Mutating an antibody Fv against a Helicobacter arsenate reductase family protein

The target is an arsenate reductase family protein from an unclassified Helicobacter: MLLFGIKNCGSVQKARKFMDQRGIVYDFIDLKMNAPAKIDIQKWVELKGIEIVLNSKGATYKNLGLKNMDLDLSDKIDLCHKNPLLLKRPIIDNLKNNQILIGFNEEEYKTYFVRSEN

The starting antibody Fv is: VH: EVQLVESGGGLVQPGGSLRLSCAASGFTLSLFDMNWVRQAPGKGLEWVGQIQSYMGQTTTHYAESVKGRFTISRDDSKNSLYLQMNSLKTEDTAVYYCARTTSALGITPQYWGQGTTVTVSS VL: DIVMTQTPLSLSVTPGQPASISCKSSQSLVYYRGYNLLNWVLQKPGQSPQRLIYEASNRFSGVPDRFSGSGSGTDFTLKISRVEAEDVGVYYCMQSLGLLTFGQGTKLEIK

Folding the sequences together gives this model.
Amino acid sequence: MLLFGIKNCGSVQKARKFMDQRGIVYDFIDLKMNAPAKIDIQKWVELKGIEIVLNSKGATYKNLGLKNMDLDLSDKIDLCHKNPLLLKRPIIDNLKNNQILIGFNEEEYKTYFVRSEN
Amino acid sequence: EVQLVESGGGLVQPGGSLRLSCAASGFTLSLFDMNWVRQAPGKGLEWVGQIQSYMGQTTTHYAESVKGRFTISRDDSKNSLYLQMNSLKTEDTAVYYCARTTSALGITPQYWGQGTTVTVSS
Amino acid sequence: DIVMTQTPLSLSVTPGQPASISCKSSQSLVYYRGYNLLNWVLQKPGQSPQRLIYEASNRFSGVPDRFSGSGSGTDFTLKISRVEAEDVGVYYCMQSLGLLTFGQGTKLEIK
């Protein structure tokens, strides 16, 4: 499974700490160095909605002047691909199923990563 | 509202040069992939080239038929795209369109300009 | 280069009747997670091209529901369930897996 984020982001650090303490195996994808494929962002938007995927309240959104543009859904997805710092962080993508986690919520993580007895 | 307006077309002799402009409004041009597409008289659409931004890097790509002769550039202060055409040939005669696209893996044209006509004739 | 082949190259349709346009690619247009990177555009007489369909089957906003795209891999189809006078023009398929490539176009006329 993949964890997308920024190393010095508080929510990303909390997510990595949660997973590392429980021995959960993941590959970290640094959004400062790597953009998610446009097709993956489209999947995330289909599953969670653009309002959850795109950080419209963040500094990057403001600095690019996006509030003053007439942007449709395909524009927003493309911009997230070209400017990955527009994405809310962290993003967990389990490539084996349609399970996506966006942002850090400890109860959501416990539910998703709960192990069966045994 | 998104608008694209091409200009700079005209009559030019083979071997000559011409510079086309595409003025963009309603969006910041440098945040999107921009393309030149042409249409020879009575023919279909032919992709000419693109300029794209990806993680702060700007790259250009060209069709083989124009590589080395045509150069795509932009001026962010004027929100404008340019096509510099050198060593023009009669087969470069066409209506030239600029188009904004949304795909990093390919081109999905969203918005097109009205076109500007280039005629290369002796 | 990916070669795009359209059939027919010309189509004359009575108003209210269906139309169907085939597009074949020289290689599979299937991308990661099964997406088909095939698009359709329309160029009406005297106008610049306009968007219709992306990813084989998705209509752009404002495109009437009488237009539908289908297909996968190398074989794709655009259908118009009931042709109207405003639908006349040249229809192009185009691939976006690699550098952009257009089909030859299909001219739709009203009979």

The site is mostly helical. It offers a hydrophobic patch (Leu64, Met69, Leu79), acidic residues (Asp72, Asp75, Asp78), a loop around Ala35 near Lys82, and a helix bearing Lys38 and Ile39. Antibody residues are marked HC or LC for heavy or light chain, and unmarked residues belong to the target. Numbering is sequential along each chain. All structures are computer models, and the binding effects are predicted from them, not measured.

The starting design is the first incumbent, the design to beat. The first variant is HC Ser53Val/Gln110Lys. HC Ser53 grazes Lys82, and HC Gln110 hydrogen-bonds to Ser74 and Asp75. The predicted effect is a far tighter hold, and the variant becomes the incumbent. HC Lys110 keeps the Ser74 bond and forms salt bridges with Asp72 and Asp75, while HC Val53 gains a backbone hydrogen bond with Lys82. Complementary charge probably helps, although neither mutation is tested alone.

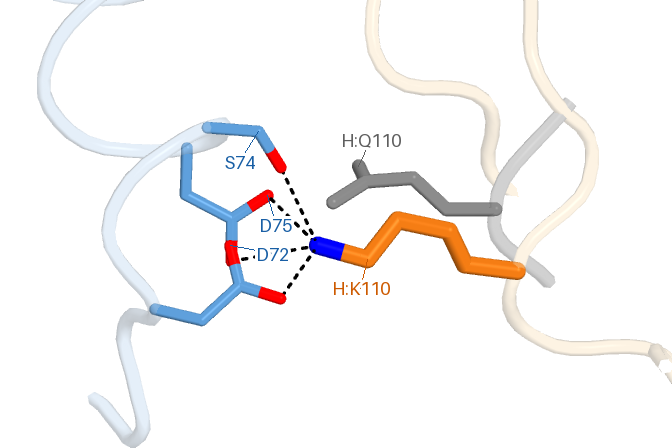
HC Gln110Lys beside Asp72, Ser74 and Asp75, with the old side chain gray, the new one orange and target residues blue. In every panel, a dashed line is a polar contact in that particular model; the text counts only contacts that most of the models share.

Next comes HC Tyr54Arg/Lys110Phe. HC Tyr54 rests against Ala35 and His81, and HC Lys110 pairs with the aspartates. This variant should bind far less tightly than the incumbent. No reliable bound arrangement emerges, so the loss of ring packing and charge pairing is only a plausible explanation.

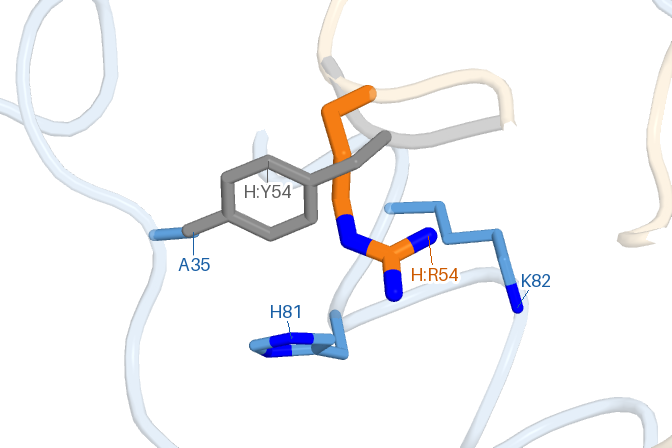
HC Tyr54Arg with Ala35, His81 and Lys82.

In HC Ser103Tyr/LC Arg33Tyr, the outgoing serine hydrogen-bonds to Lys38, Asp78 and Lys82, and the arginine brushes Lys43. If these mutations are applied, predicted binding stays about flat, and the incumbent remains. HC Tyr103 lies against Lys38, Asp78 and His81, with a backbone hydrogen bond to Asp78, and LC Tyr33 meets Ile39. New packing may offset the lost polar contacts.

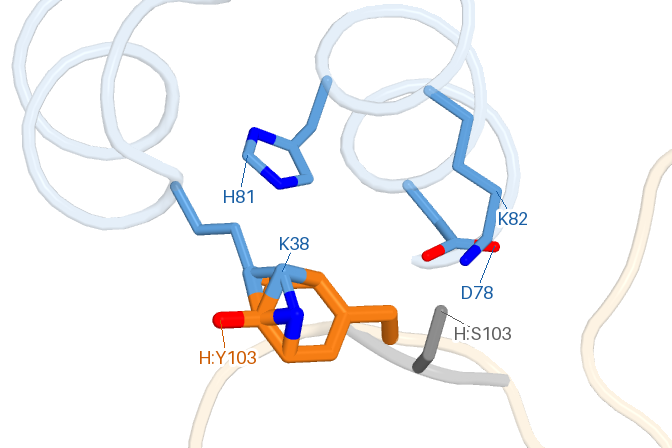
HC Ser103Tyr with Lys38, Asp78, His81 and Lys82.

HC Ser103Phe/LC Tyr35Leu replaces the same serine and a tyrosine that leans on Ile39. Of the two, incumbent and variant, neither is the better predicted binder, so the incumbent stays. HC Phe103 contacts Lys38, and LC Leu35 still reaches Ile39. The serine's hydrogen bonds again appear dispensable.

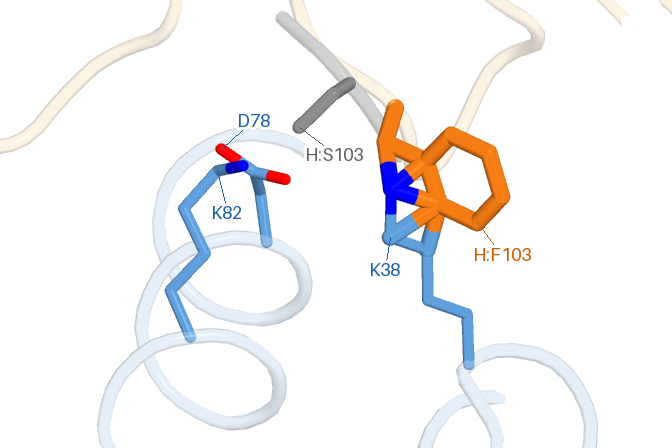
HC Ser103Phe with Lys38, Asp78 and Lys82.

In HC Ala104Gly/LC Gly98Ser, the alanine only skims Lys38, Ser74 and Asp78, and LC Gly98 has no lasting target contact. With these mutations included, the antibody is expected to outbind the incumbent, and both are carried forward. HC Gly104 grazes Lys38, and LC Ser98 does not engage the target. The contacts do not explain the gain, though altered loop conformation might.

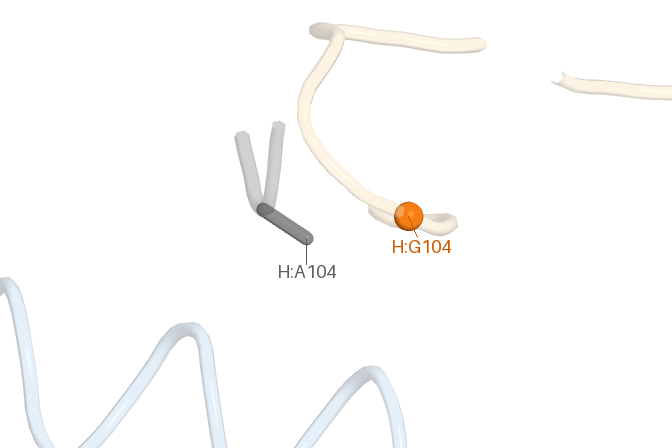
HC Ala104Gly, with the unmutated antibody laid onto the variant's pose and no target residue near enough to draw.

HC Thr102Asp/LC Arg33Leu changes a threonine packed against Asp78 and an arginine that now lies on Ile39, near the like-charged Lys43. The modelled hold is far looser. HC Asp102 hydrogen-bonds to Ser74 but sits close to Asp75, while LC Leu33 and HC Leu105 make no steady contact with Ile39. Repulsion between carboxylates and lost packing may both contribute.

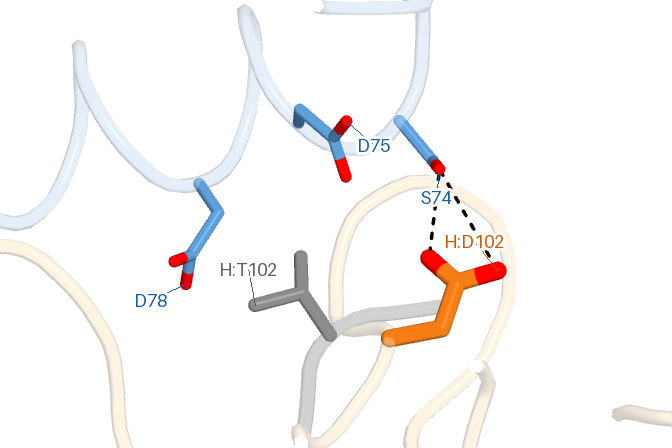
HC Thr102Asp with Ser74, Asp75 and Asp78.

Consider HC Met55Gly/LC Tyr35Arg. The methionine nestles against Met33, Asn34, Ala35 and Pro84, and its backbone bonds to that of Lys82. The tyrosine touches Ile39 and hydrogen-bonds to Gln42. The variant should bind much more weakly than the incumbent. It cannot be placed on the target with confidence, but glycine has no side chain to replace the methionine's packing, and arginine may suit Ile39 poorly.

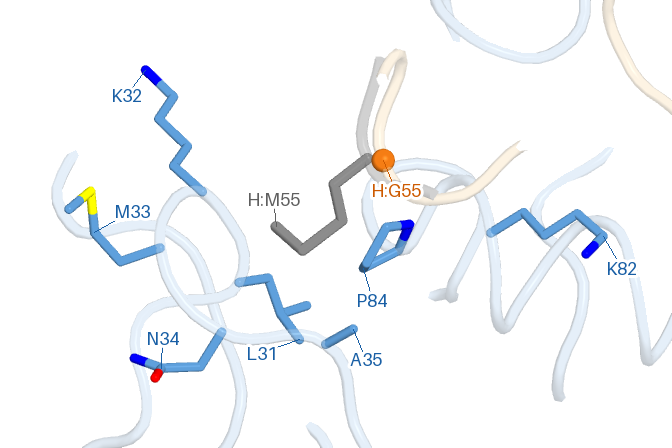
HC Met55Gly with the target loop from Leu31 to Ala35, Lys82 and Pro84.

HC Val53Ser/LC Ser98Gly restores two starting residues. The valine has a backbone hydrogen bond with Lys82, and LC Ser98 has no persistent partner on the target. If both are reverted, computed binding goes down sharply. HC Ser53 keeps the bond, yet HC Leu105 and LC Arg33 lose their packing on Ile39. This suggests that one or both positions support the binding loops indirectly.

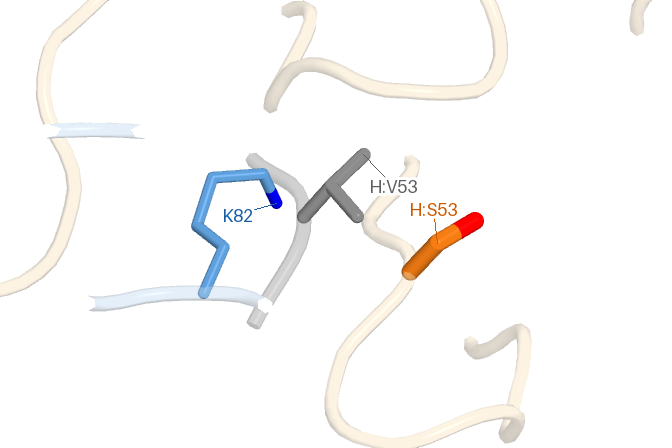
HC Val53Ser with Lys82.

In HC Leu105Val/Lys110Arg, the leucine packs against Ile39 and Gln42, and the lysine engages Asp72, Ser74 and Asp75. Between incumbent and variant, the better predicted binder is by far the incumbent. The shorter HC Val105 merely brushes Lys38, and HC Arg110 retains only the Asp72 salt bridge. Both mutations preserve chemical class, so reach and shape seem to matter.

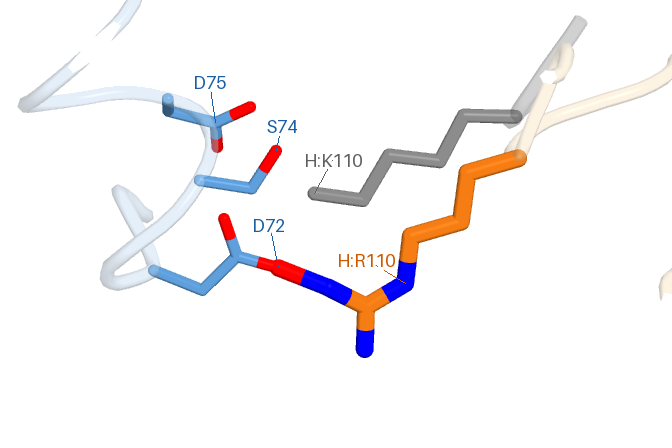
HC Lys110Arg with Asp72, Ser74 and Asp75.

HC Tyr54Phe/Gly106Tyr removes the hydroxyl from the ring on Ala35 and His81 and enlarges a glycine with no regular target contact. With this pair included, the antibody is predicted to underperform the incumbent. HC Phe54 keeps its packing and adds Lys82, while HC Tyr106 scarcely reaches Lys38. These contacts leave the decline unexplained; the loop may miss its flexible glycine.

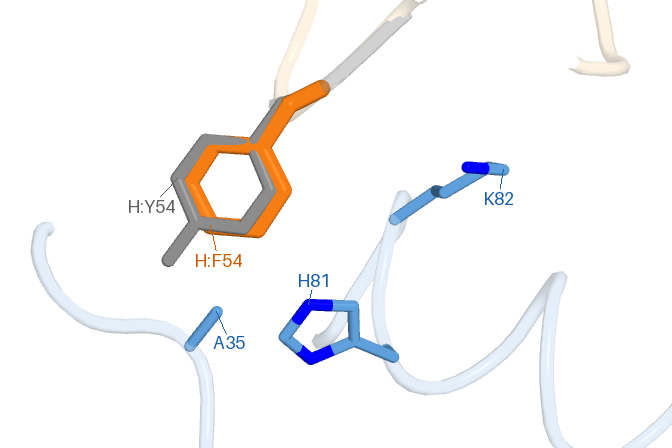
HC Tyr54Phe with Ala35, His81 and Lys82.

HC Phe32Arg/Lys110Arg replaces a ring lying on Asp75 and Leu79, along with the salt-bridging lysine. The predicted effect is a much looser hold. HC Arg32 pairs with Asp75, but the antibody shifts, HC Arg110 disengages, and HC Leu31 leaves Leu64. The new salt bridge apparently cannot make up for the disruption.

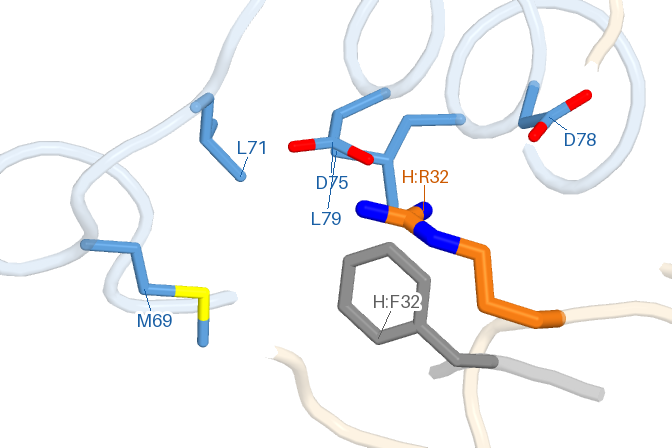
HC Phe32Arg with Met69, Leu71, Asp75, Asp78 and Leu79.

HC Phe32Ile/LC Tyr32Arg exchanges the same phenylalanine and a tyrosine resting on Ile39. This variant should bind far less tightly than the incumbent. Its placement is too uncertain to assign contacts. Isoleucine may fill the ring's space badly, or the added charge may be unwelcome beside Ile39.

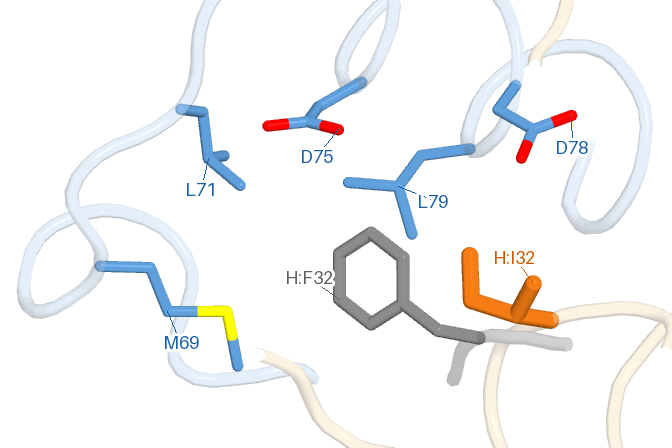
HC Phe32Ile with Met69, Leu71, Asp75, Asp78 and Leu79.

HC Phe32Ser/Lys110His again alters the ring on Leu79 and the lysine at the aspartates. If it is applied, predicted binding falls steeply. Neither new residue keeps hold of the target, the antibody moves, and HC Leu31 parts from Leu64 and Met69. Serine is probably too small, and histidine, shorter than lysine and mostly neutral, is a poor partner for carboxylates.

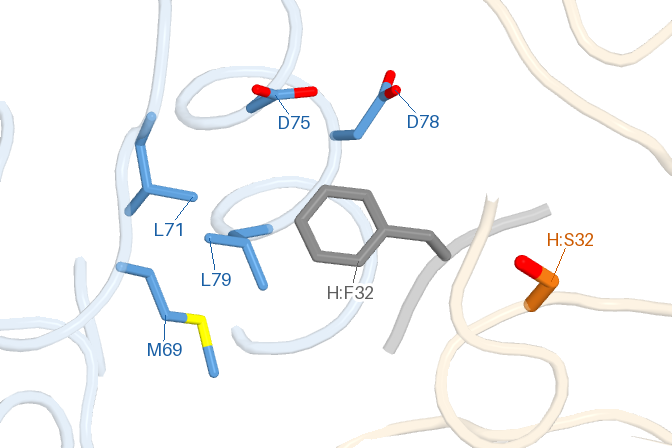
HC Phe32Ser with Met69, Leu71, Asp75, Asp78 and Leu79.

In HC Tyr54Phe/Ser103Gln, the tyrosine sits on Ala35 and His81, and the serine by now only grazes Ser74. Of variant and incumbent, the better predicted binder is the variant, which takes over. HC Phe54 preserves the packing, and HC Gln103 lightly touches Asp72 and Ser74. Backbone hydrogen bonds appear from HC Glu1 and HC Gly26 to Asp70, and HC Gly104 replaces HC Lys110 as the partner of Ser74. A subtle resettling may explain the gain. Since HC Tyr54Phe fares worse alongside HC Gly106Tyr, the accompanying mutation evidently matters.

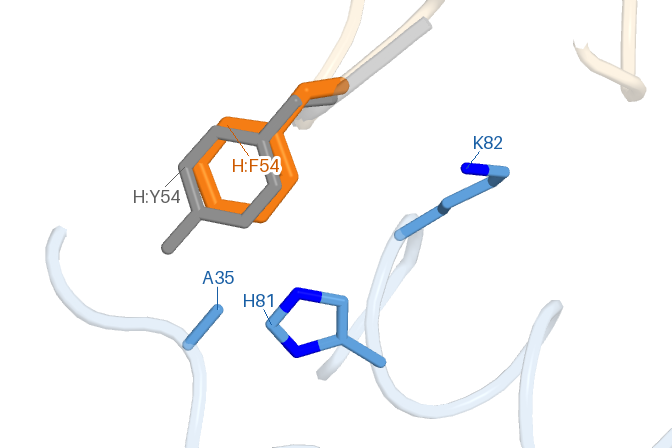
HC Tyr54Phe beside Ala35, His81 and Lys82.

HC Thr28Ser/Lys110Met changes a threonine on Met69 and the lysine bridging Asp72 and Asp75. With these mutations included, the antibody is expected to underperform the incumbent. HC Ser28 still meets Met69, but HC Met110 finds no stable partner, and HC Gly104 loses its bonds to Lys38 and Ser74. The missing charge is the likelier cause.

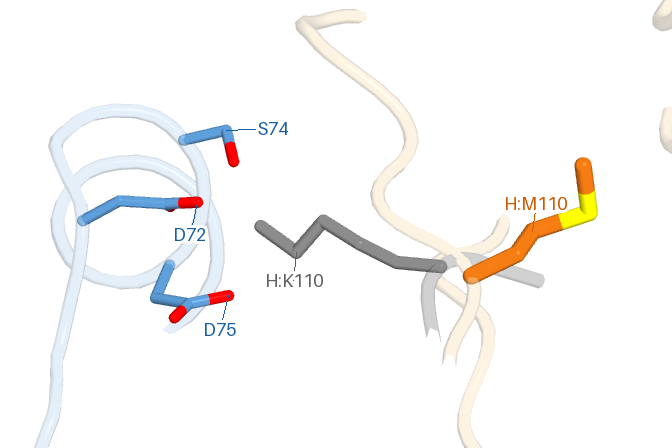
HC Lys110Met with Asp72, Ser74 and Asp75.

The best design overall carries HC Ser53Val/Tyr54Phe/Ser103Gln/Ala104Gly/Gln110Lys and LC Gly98Ser. Its interface is modelled with confidence, and it is predicted to bind far better than the start. Its sequence is: VH: EVQLVESGGGLVQPGGSLRLSCAASGFTLSLFDMNWVRQAPGKGLEWVGQIQVFMGQTTTHYAESVKGRFTISRDDSKNSLYLQMNSLKTEDTAVYYCARTTQGLGITPKYWGQGTTVTVSS VL: DIVMTQTPLSLSVTPGQPASISCKSSQSLVYYRGYNLLNWVLQKPGQSPQRLIYEASNRFSGVPDRFSGSGSGTDFTLKISRVEAEDVGVYYCMQSLSLLTFGQGTKLEIK

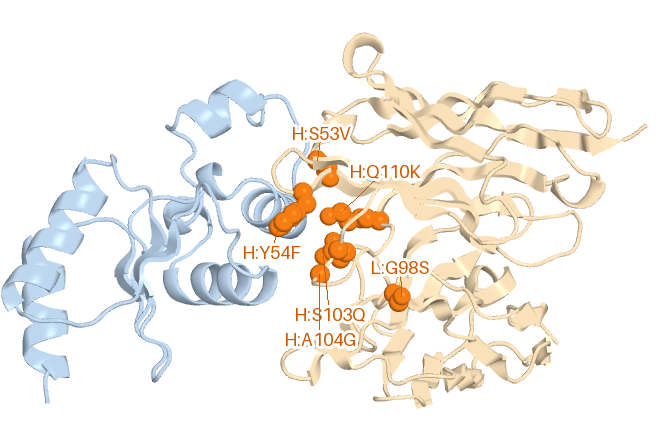
The final complex, with the target pale blue, the antibody pale orange and side chains that differ from the start as orange spheres.

Against this target, the predictions favor matched charges: lysine at HC 110 for Asp72 and Asp75, alongside the unvaried HC Arg100 at Asp75 and HC Asp33 at Lys82. They favor hydrophobic packing around these, with HC Leu31 and HC Phe32 on the Leu79 patch, an aromatic ring at HC 54 on Ala35 and His81, HC Met55 against the Ala35 loop, and HC Leu105 and a tyrosine or leucine at LC 35 on Ile39. HC Val53, HC Gly104 and LC Ser98 are best kept together, whereas HC 103 accepts varied side chains. Although paired mutations blur individual blame, the predictions argue against placing an acid near Asp75, shrinking or charging the main packing residues, and replacing HC Lys110, even with arginine.